# Reading mutations in a minibinder against a predicted kinase

Target, a predicted kinase or possibly one domain of it: MLIVFSGLPGTGKSTLAKALATHLQAVYLRIDSIEQALRNAAPGQAVGSSGYRVANAIARDNLKAARIVIADCVNPVAESRQAWADSAAQAWCPLLDVQIICSDPEQHRQRVESRISEVPGLVMPDWQSVMAHEYEPWPQAPLTLDTARLSVDAALALLVAHVAAYPQVRT

Starting binder, 80 residues: SYVNINLTQMYAMGKTAYEATDPDDLELGLERMEILIRAMSPEQLRILQRHVERELRKAKKESEKAAAREILRIIAEASQ

The predicted pose of the binder on its target:
């Protein structure tokens, strides 16, 4: 099973993704970590889509080895969203897309401005950069969780319930 | 209860199955695709049907056409 967390920086997406990964003993893939490693290896080169390409390749290998994979990314455009769907399809396993939002602008801003990076060398975006970040609207996302309205524990309980509802498809 | 399945994944899984070089992968992929489609709600099946009908109109490869037709067949059976 592939689970993809999508959302802007500062929505609480990574907190939920890590909590679910711990609960499920899943492989956790943070695109920010991969992209920072790529920048460190090739300073001055644009990362482009390379972080997502690396993450999708690792995801496919782990899914084929019967592991649950959780991807933690912004996932801003149809192209990146389709690439995750293609990876799950290539591994013959289900995909759960989870969109994380924070509907309270002040709460969202406070989270963005108070965050400390867990990724060494990562420059955290400011509020203006987060507001300007490309994110194609996704009203049809399979699951949307609003961290302005849900505690971490309540959101995790919903995620666990949704994962448990998936049919067993392993041979 | 029904599951919230990514609708673009079903078409991607079908295409991947019909592009497989190993006949066992085709059979496995179609079996898994059917299991997931049959777990969808009636509303999700209607949404998937409309999506796949649009994809079928745009399809240029035989794998795309075959995947779209097989998904529509399963939806018709699951809706009975």
């Amino acid at each position: 099973m592939l689970i993809v967390f999508s959302g802007l920086p500062g929505t609480g997406k990574s907190t939920l993704a890590k909590a679910l990964a711990t609960h499920l003993q899943a492989v956790y893939l943070r695109i920010d970590s991969i992209e920072q490693a790529l920048r460190n290896a090739a300073p001055g080169q644009a990362v482009g889509s390379s972080g997502y390409r690396v993450a999708n390749a690792i995801a496919r290998d782990n899914l084929k080895a019967a592991r649950i994979v959780i991807a933690d990314c912004v996932n801003p455009v149809a192209e990146s969203r389709q690439a995750w769907a293609d990876s799950a399809a290539q591994a013959w396993c289900p995909l759960l897309d989870v969109q994380i939002i924070c509907s309270d602008p002040e709460q969202h801003r406070q989270r963005v401005e108070s965050r400390i990076s867990e990724v060494p060398g990562l420059v955290m975006p400011d509020w203006q950069s987060v507001m300007a970040h490309e994110y194609e609207p996704w009203p049809q996302a399979p699951l949307t969780l609003d961290t302005a309205r849900l505690s971490v524990d309540a959101a995790l309980a919903l995620l666990v319930a949704h994962v448990a509802a998936y049919p067993q498809v392993r041979t | 209860s029904y599951v919230n399945i990514n609708l673009t994944q079903m078409y991607a899984m079908g295409k991947t199955a019909y592009e497989a070089t190993d006949p066992d992968d085709l059979e496995l992929g179609l079996e898994r695709m059917e299991i997931l489609i049959r777990a969808m709600s009636p509303e999700q099946l209607r949404i998937l049907q409309r999506h796949v009908e649009r994809e079928l109109r745009k399809a240029k490869k035989e794998s795309e056409k075959a995947a779209a037709r097989e998904i529509l067949r399963i939806i018709a059976e699951a809706s009975q």

The target site runs from a helix (Q82 to A91) through a loop (W92 to P94) into a strand (L95, D97), and includes the tail around Y166 to V169. The binder meets it with its opening loop and first two helices. All structures and binding effects here are computed predictions that only experiments could confirm.

## 1. D25E

Q: What happens when D25E lengthens an acidic side chain in the binder's second helix?

A: The variant ranks far worse than the start. D25 grazes target W92, while with E25 the binder has no reliable placement. So light a contact does not explain so large a drop.

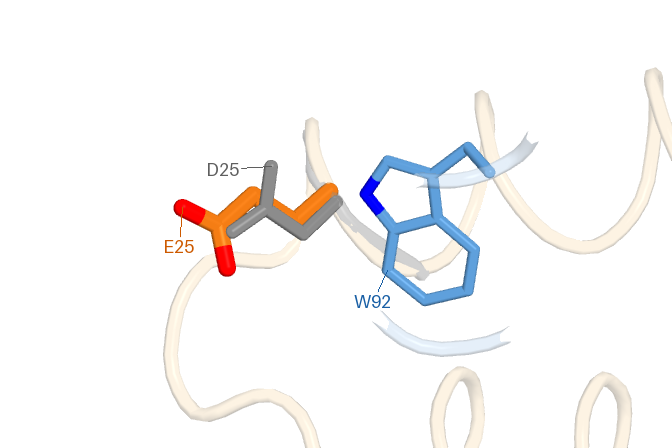
D25E overlaid on the earlier pose by target W92, with the old side chain gray, the new one orange and target residues blue. Only one of the repeated predictions is pictured each time, with dashes for its possible hydrogen bonds; the text goes by what most predictions agree on, which may be fewer bonds.

## 2. L45K

Q: How does L45K, which puts a charge in helix 3, compare?

A: It ranks higher and becomes the running best. Neither leucine nor lysine keeps contact with the target, so any benefit is probably indirect.

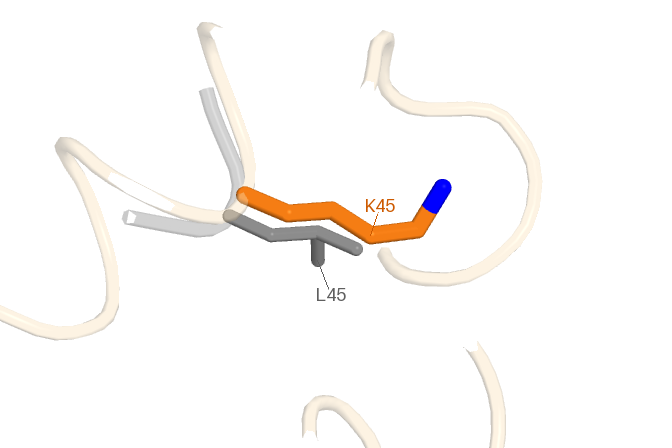
L45K, with no target residue close enough to show.

## 3. D25E+E27Q

Q: What if D25E is paired with E27Q, which removes a nearby charge?

A: The pair ranks far lower and is discarded. In the running best, D25 rests against target W92 and E27 makes no lasting contact. The variant's pose is uncertain, and the mutations' effects cannot be separated.

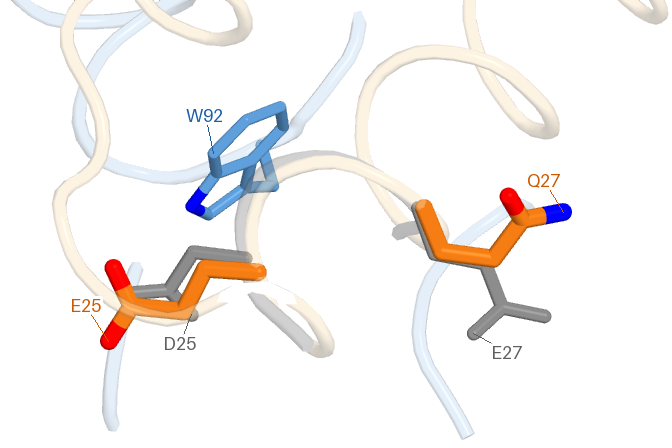
D25E+E27Q with target W92.

## 4. A66S

Q: Does adding a hydroxyl to helix 4 with A66S matter?

A: It ranks worse, so alanine stays. Neither residue engages the target. Serine generally favors helices less than alanine, but the contacts offer no explanation.

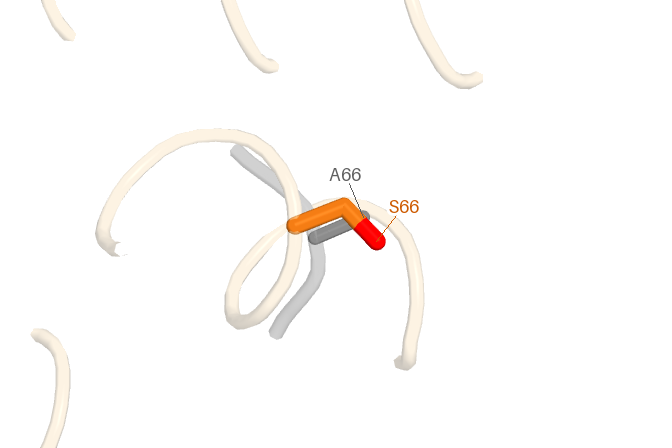
A66S, with no target residue in range.

## 5. D25E

Q: How does D25E fare alone, now that the binder carries K45?

A: It ranks far below the running best. Aspartate lies against target W92, whereas glutamate leaves the pose unresolved. The drop therefore occurs without E27Q.

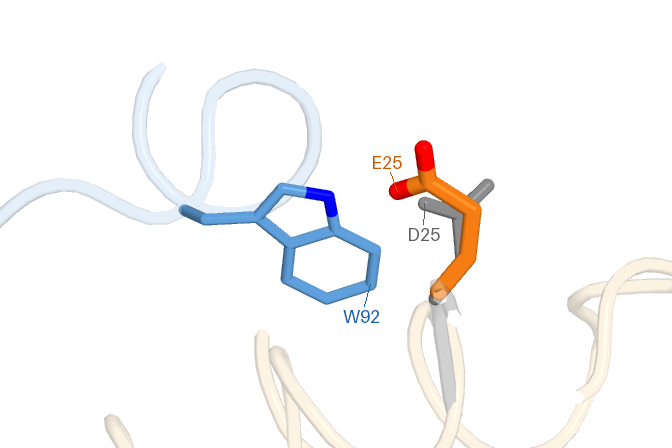
D25E overlaid on the earlier pose beside target W92.

## 6. A20V+A66S

Q: What comes of combining A66S with A20V, in the loop after helix 1?

A: This variant ranks better, and both mutations are carried forward. V20 reaches target W92, which alanine did not, while S66 stays off the interface. Since A66S alone ranks worse, the gain likely comes from valine's nonpolar contact with the ring.

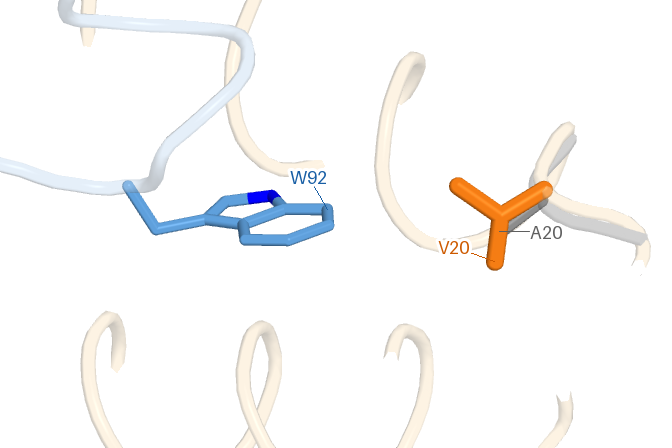
A20V by target W92, with the old binder overlaid on the new pose.

## 7. M13W+A17W

Q: How do two tryptophans in helix 1, M13W+A17W, affect the ranking?

A: The variant ranks far lower. M13 touches target A89 and W92 and makes a backbone hydrogen bond with W92, but W13 keeps only A89. Position 17 still meets W92, while binder L28 loses it. The large rings may crowd this area, though neither can be blamed individually.

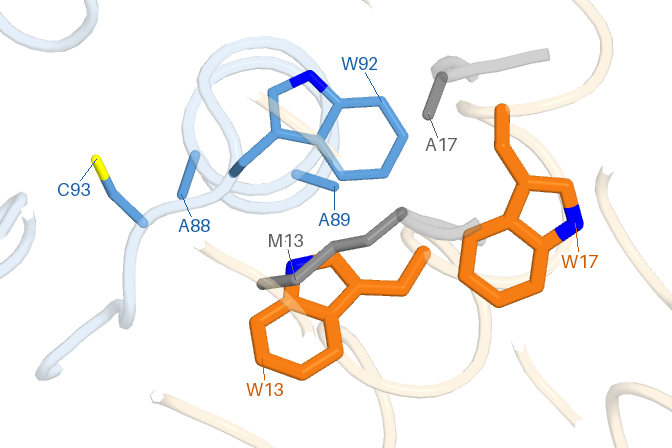
M13W+A17W with target A88, A89, W92 and C93.

## 8. T16S

Q: What does removing a methyl group from helix 1 with T16S do?

A: The design ranks higher, and S16 is kept. Threonine presses against target Q90 and W92, while serine only brushes these and A89. A smaller residue may let the helix settle more comfortably.

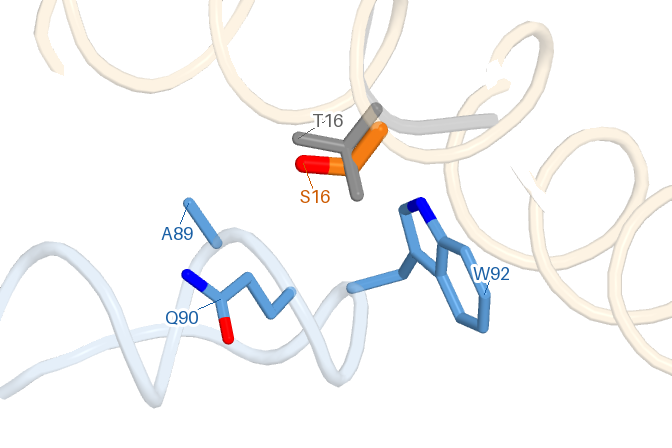
T16S with target A89, Q90 and W92.

## 9. Y11A+D25E

Q: Where does D25E land alongside Y11A, which removes a ring from helix 1?

A: It ranks about level, so the running best stands. Position 11 has no steady target contact either way. E25 keeps aspartate's salt bridge to target K64 but loses W92, and binder Q9 loses its hydrogen bond to target A85. Glutamate is tolerated here, for reasons the contacts do not reveal.

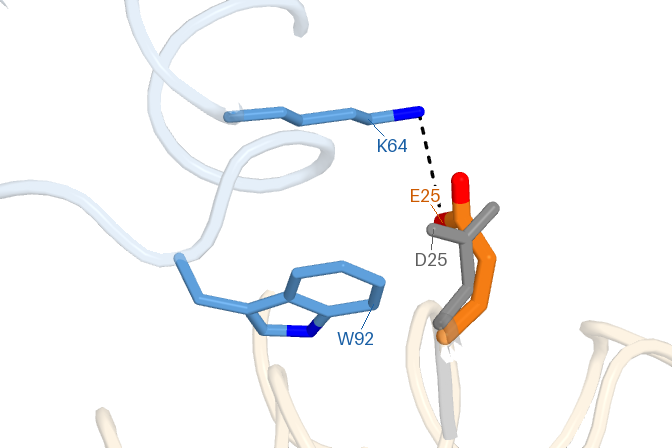
D25E with target K64 and W92.

## 10. Q9G

Q: What follows when Q9G removes a side chain from helix 1?

A: The variant ranks far worse. Q9 hydrogen-bonds to the backbone of target A85, and with glycine no dependable pose emerges. Glycine offers little surface and tends to loosen helices, either of which could contribute.

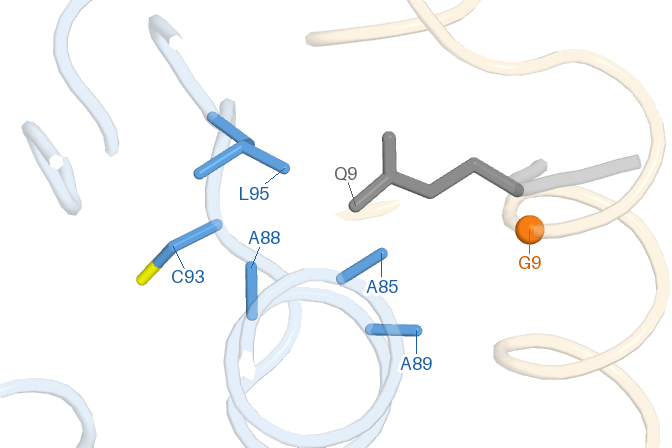
Q9G with target A85, A88, A89, C93 and L95.

## 11. Y2H

Q: How does Y2H, a smaller and more polar ring in the opening loop, perform?

A: It ranks far lower. Y2 skims target A165, while H2 makes no steady contact. Binder Q9 also leaves target A85 for P94 and the backbone of C93 and L95. That rearrangement does not clearly account for the size of the loss.

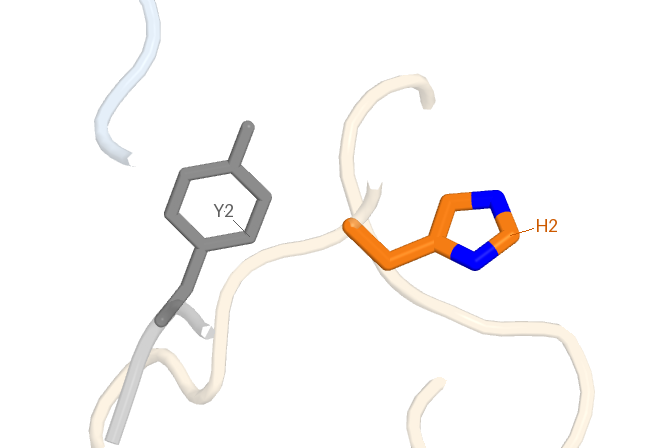
Y2H, with the old binder overlaid on the new pose and no target residue in range.

## 12. Y2H+Y18M

Q: And if Y2H comes with Y18M in helix 1?

A: Together they rank better and form the new running best. H2 skims target A165 as tyrosine did, and binder N4 gains contact with target Y166. Position 18 stays off the interface. Given the result for Y2H alone, M18 appears to help indirectly, although it is never tested by itself.

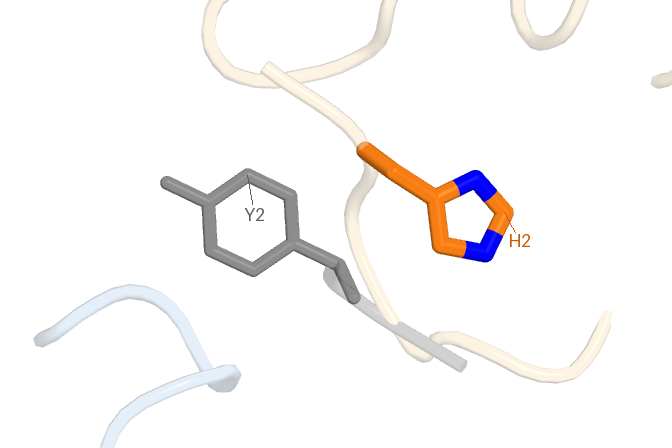
Y2H in the paired variant, with the old binder overlaid on the new pose and no target residue in range.

## 13. V20I

Q: What is the effect of one more carbon at loop position 20, through V20I?

A: The variant ranks far worse, so valine remains. I20 still meets target W92, but binder M13 loses both its packing and its backbone hydrogen bond there, and binder N4 loses target Y166. The extra bulk may displace neighboring contacts.

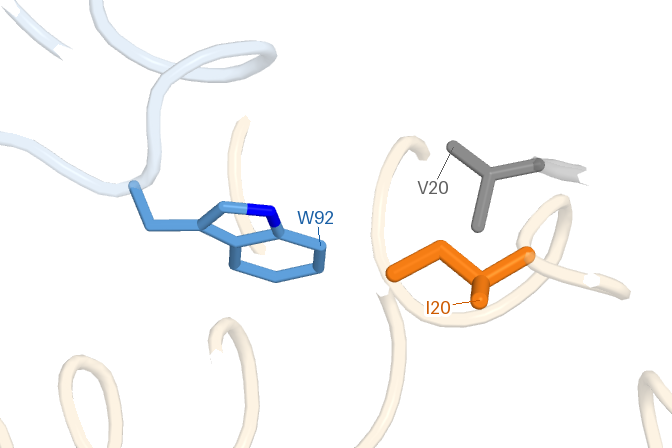
V20I with target W92.

## 14. R32Q+I35M

Q: How does helix 2 respond to R32Q+I35M?

A: The pair ranks far lower. R32 hydrogen-bonds to the backbone of target L63, K64 and A91 and lies against K64, W92 and V169. I35 only grazes target Q168 to R170. The variant cannot be placed with confidence. Losing arginine is the likelier cause, but this pair cannot establish that.

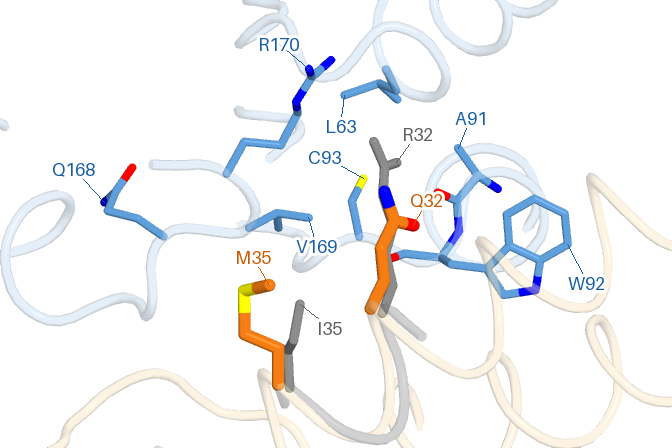
R32Q+I35M with target L63, A91 to C93 and Q168 to R170.

## 15. R32A

Q: What does R32A, trimming that side chain to a methyl, do alone?

A: It ranks far worse. Alanine cannot reproduce arginine's hydrogen bonds or its reach along target W92 and V169, and the pose becomes uncertain. This isolates R32 as important to the predicted binding.

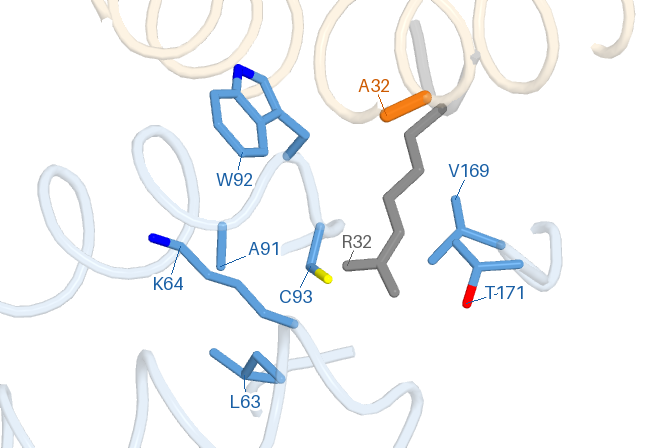
R32A overlaid on the earlier pose, with target residues including K64, A91, W92 and V169.

## 16. D25E

Q: How does D25E alone compare with the present running best?

A: It ranks far lower. D25 forms a salt bridge with target K64 and rests on W92, while E25 merely brushes both. Binder L28 loses target K64 and T171, and binder L36 loses target V169. The longer acid may disturb helix 2, though variant 9 shows that the cost depends on context.

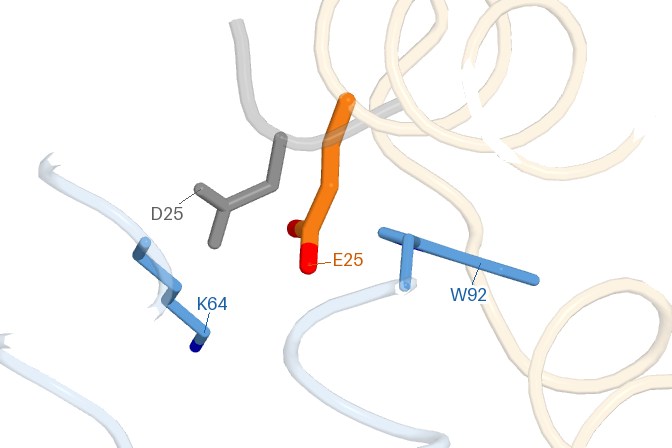
D25E beside target K64 and W92.

## 17. R32E

Q: What about reversing the charge at position 32 with R32E?

A: This ranks far worse, with no trustworthy pose. Glutamate cannot donate the hydrogen bonds arginine offers to the target backbone. Since neutral replacements also rank far lower, losing arginine's reach and donors probably matters more than adding negative charge.

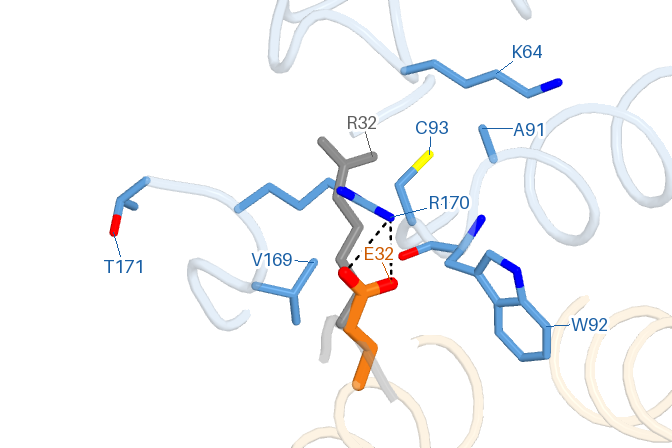
R32E with target residues including K64, A91, W92 and V169.

## 18. Q9F

Q: What happens when Q9F places an aromatic ring in helix 1?

A: The variant ranks higher and is kept. Glutamine touches and hydrogen-bonds to target A85, whereas phenylalanine spreads across A85, A88, A89, C93, P94 and L95. The pose shifts: binder V3 gains target Y166, N4 trades Y166 for P142, and N6 hydrogen-bonds to D97. Binder M13 loses target C93 and its backbone bond to W92. Covering the largely nonpolar patch plausibly outweighs these losses.

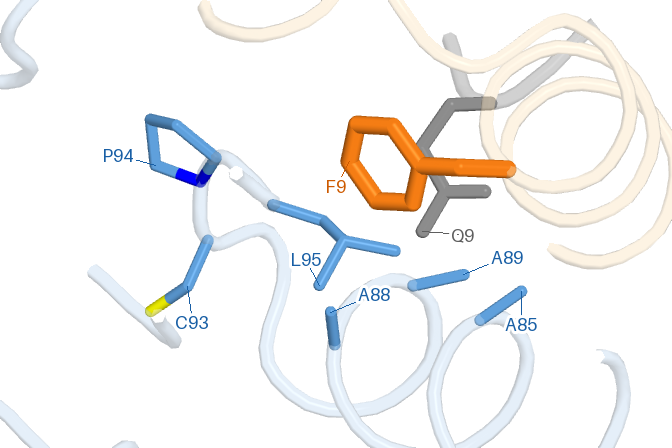
Q9F with target A85, A88, A89 and C93 to L95.

## What the predictions favor

The overall best carries Y2H+Q9F+T16S+Y18M+A20V+L45K+A66S. It ranks far better than the start and has a confidently predicted interface.

Final binder: SHVNINLTFMYAMGKSAMEVTDPDDLELGLERMEILIRAMSPEQKRILQRHVERELRKAKKESEKSAAREILRIIAEASQ

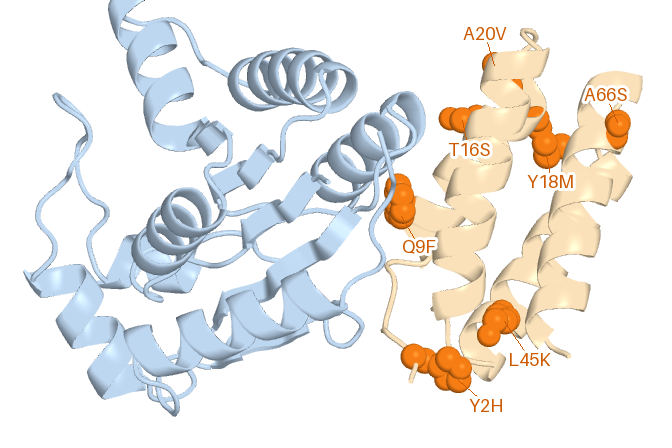
The final complex, with the target pale blue, the binder pale orange and changed side chains as orange spheres.

The predictions favor surrounding target W92 with binder M13, S16, D25, L28 and R32, and covering the patch from target A85 to L95 with an aromatic ring at position 9. Position 32 favors arginine, which in the final pose hydrogen-bonds to the backbone of target W92 and R170. Position 25 favors the short aspartate, now hydrogen-bonded to W92. At the edges, binder N6 bonds to target D97, while nonpolar V3, L36 and A39 meet target P167.

Modest size suits the area around W92: serine at 16 and valine at 20, although V20 is not among the final contacts. The changes to avoid, on these predictions, are paired tryptophans at 13 and 17, isoleucine at 20, glycine at 9, replacing R32 and, in most backgrounds, glutamate at 25.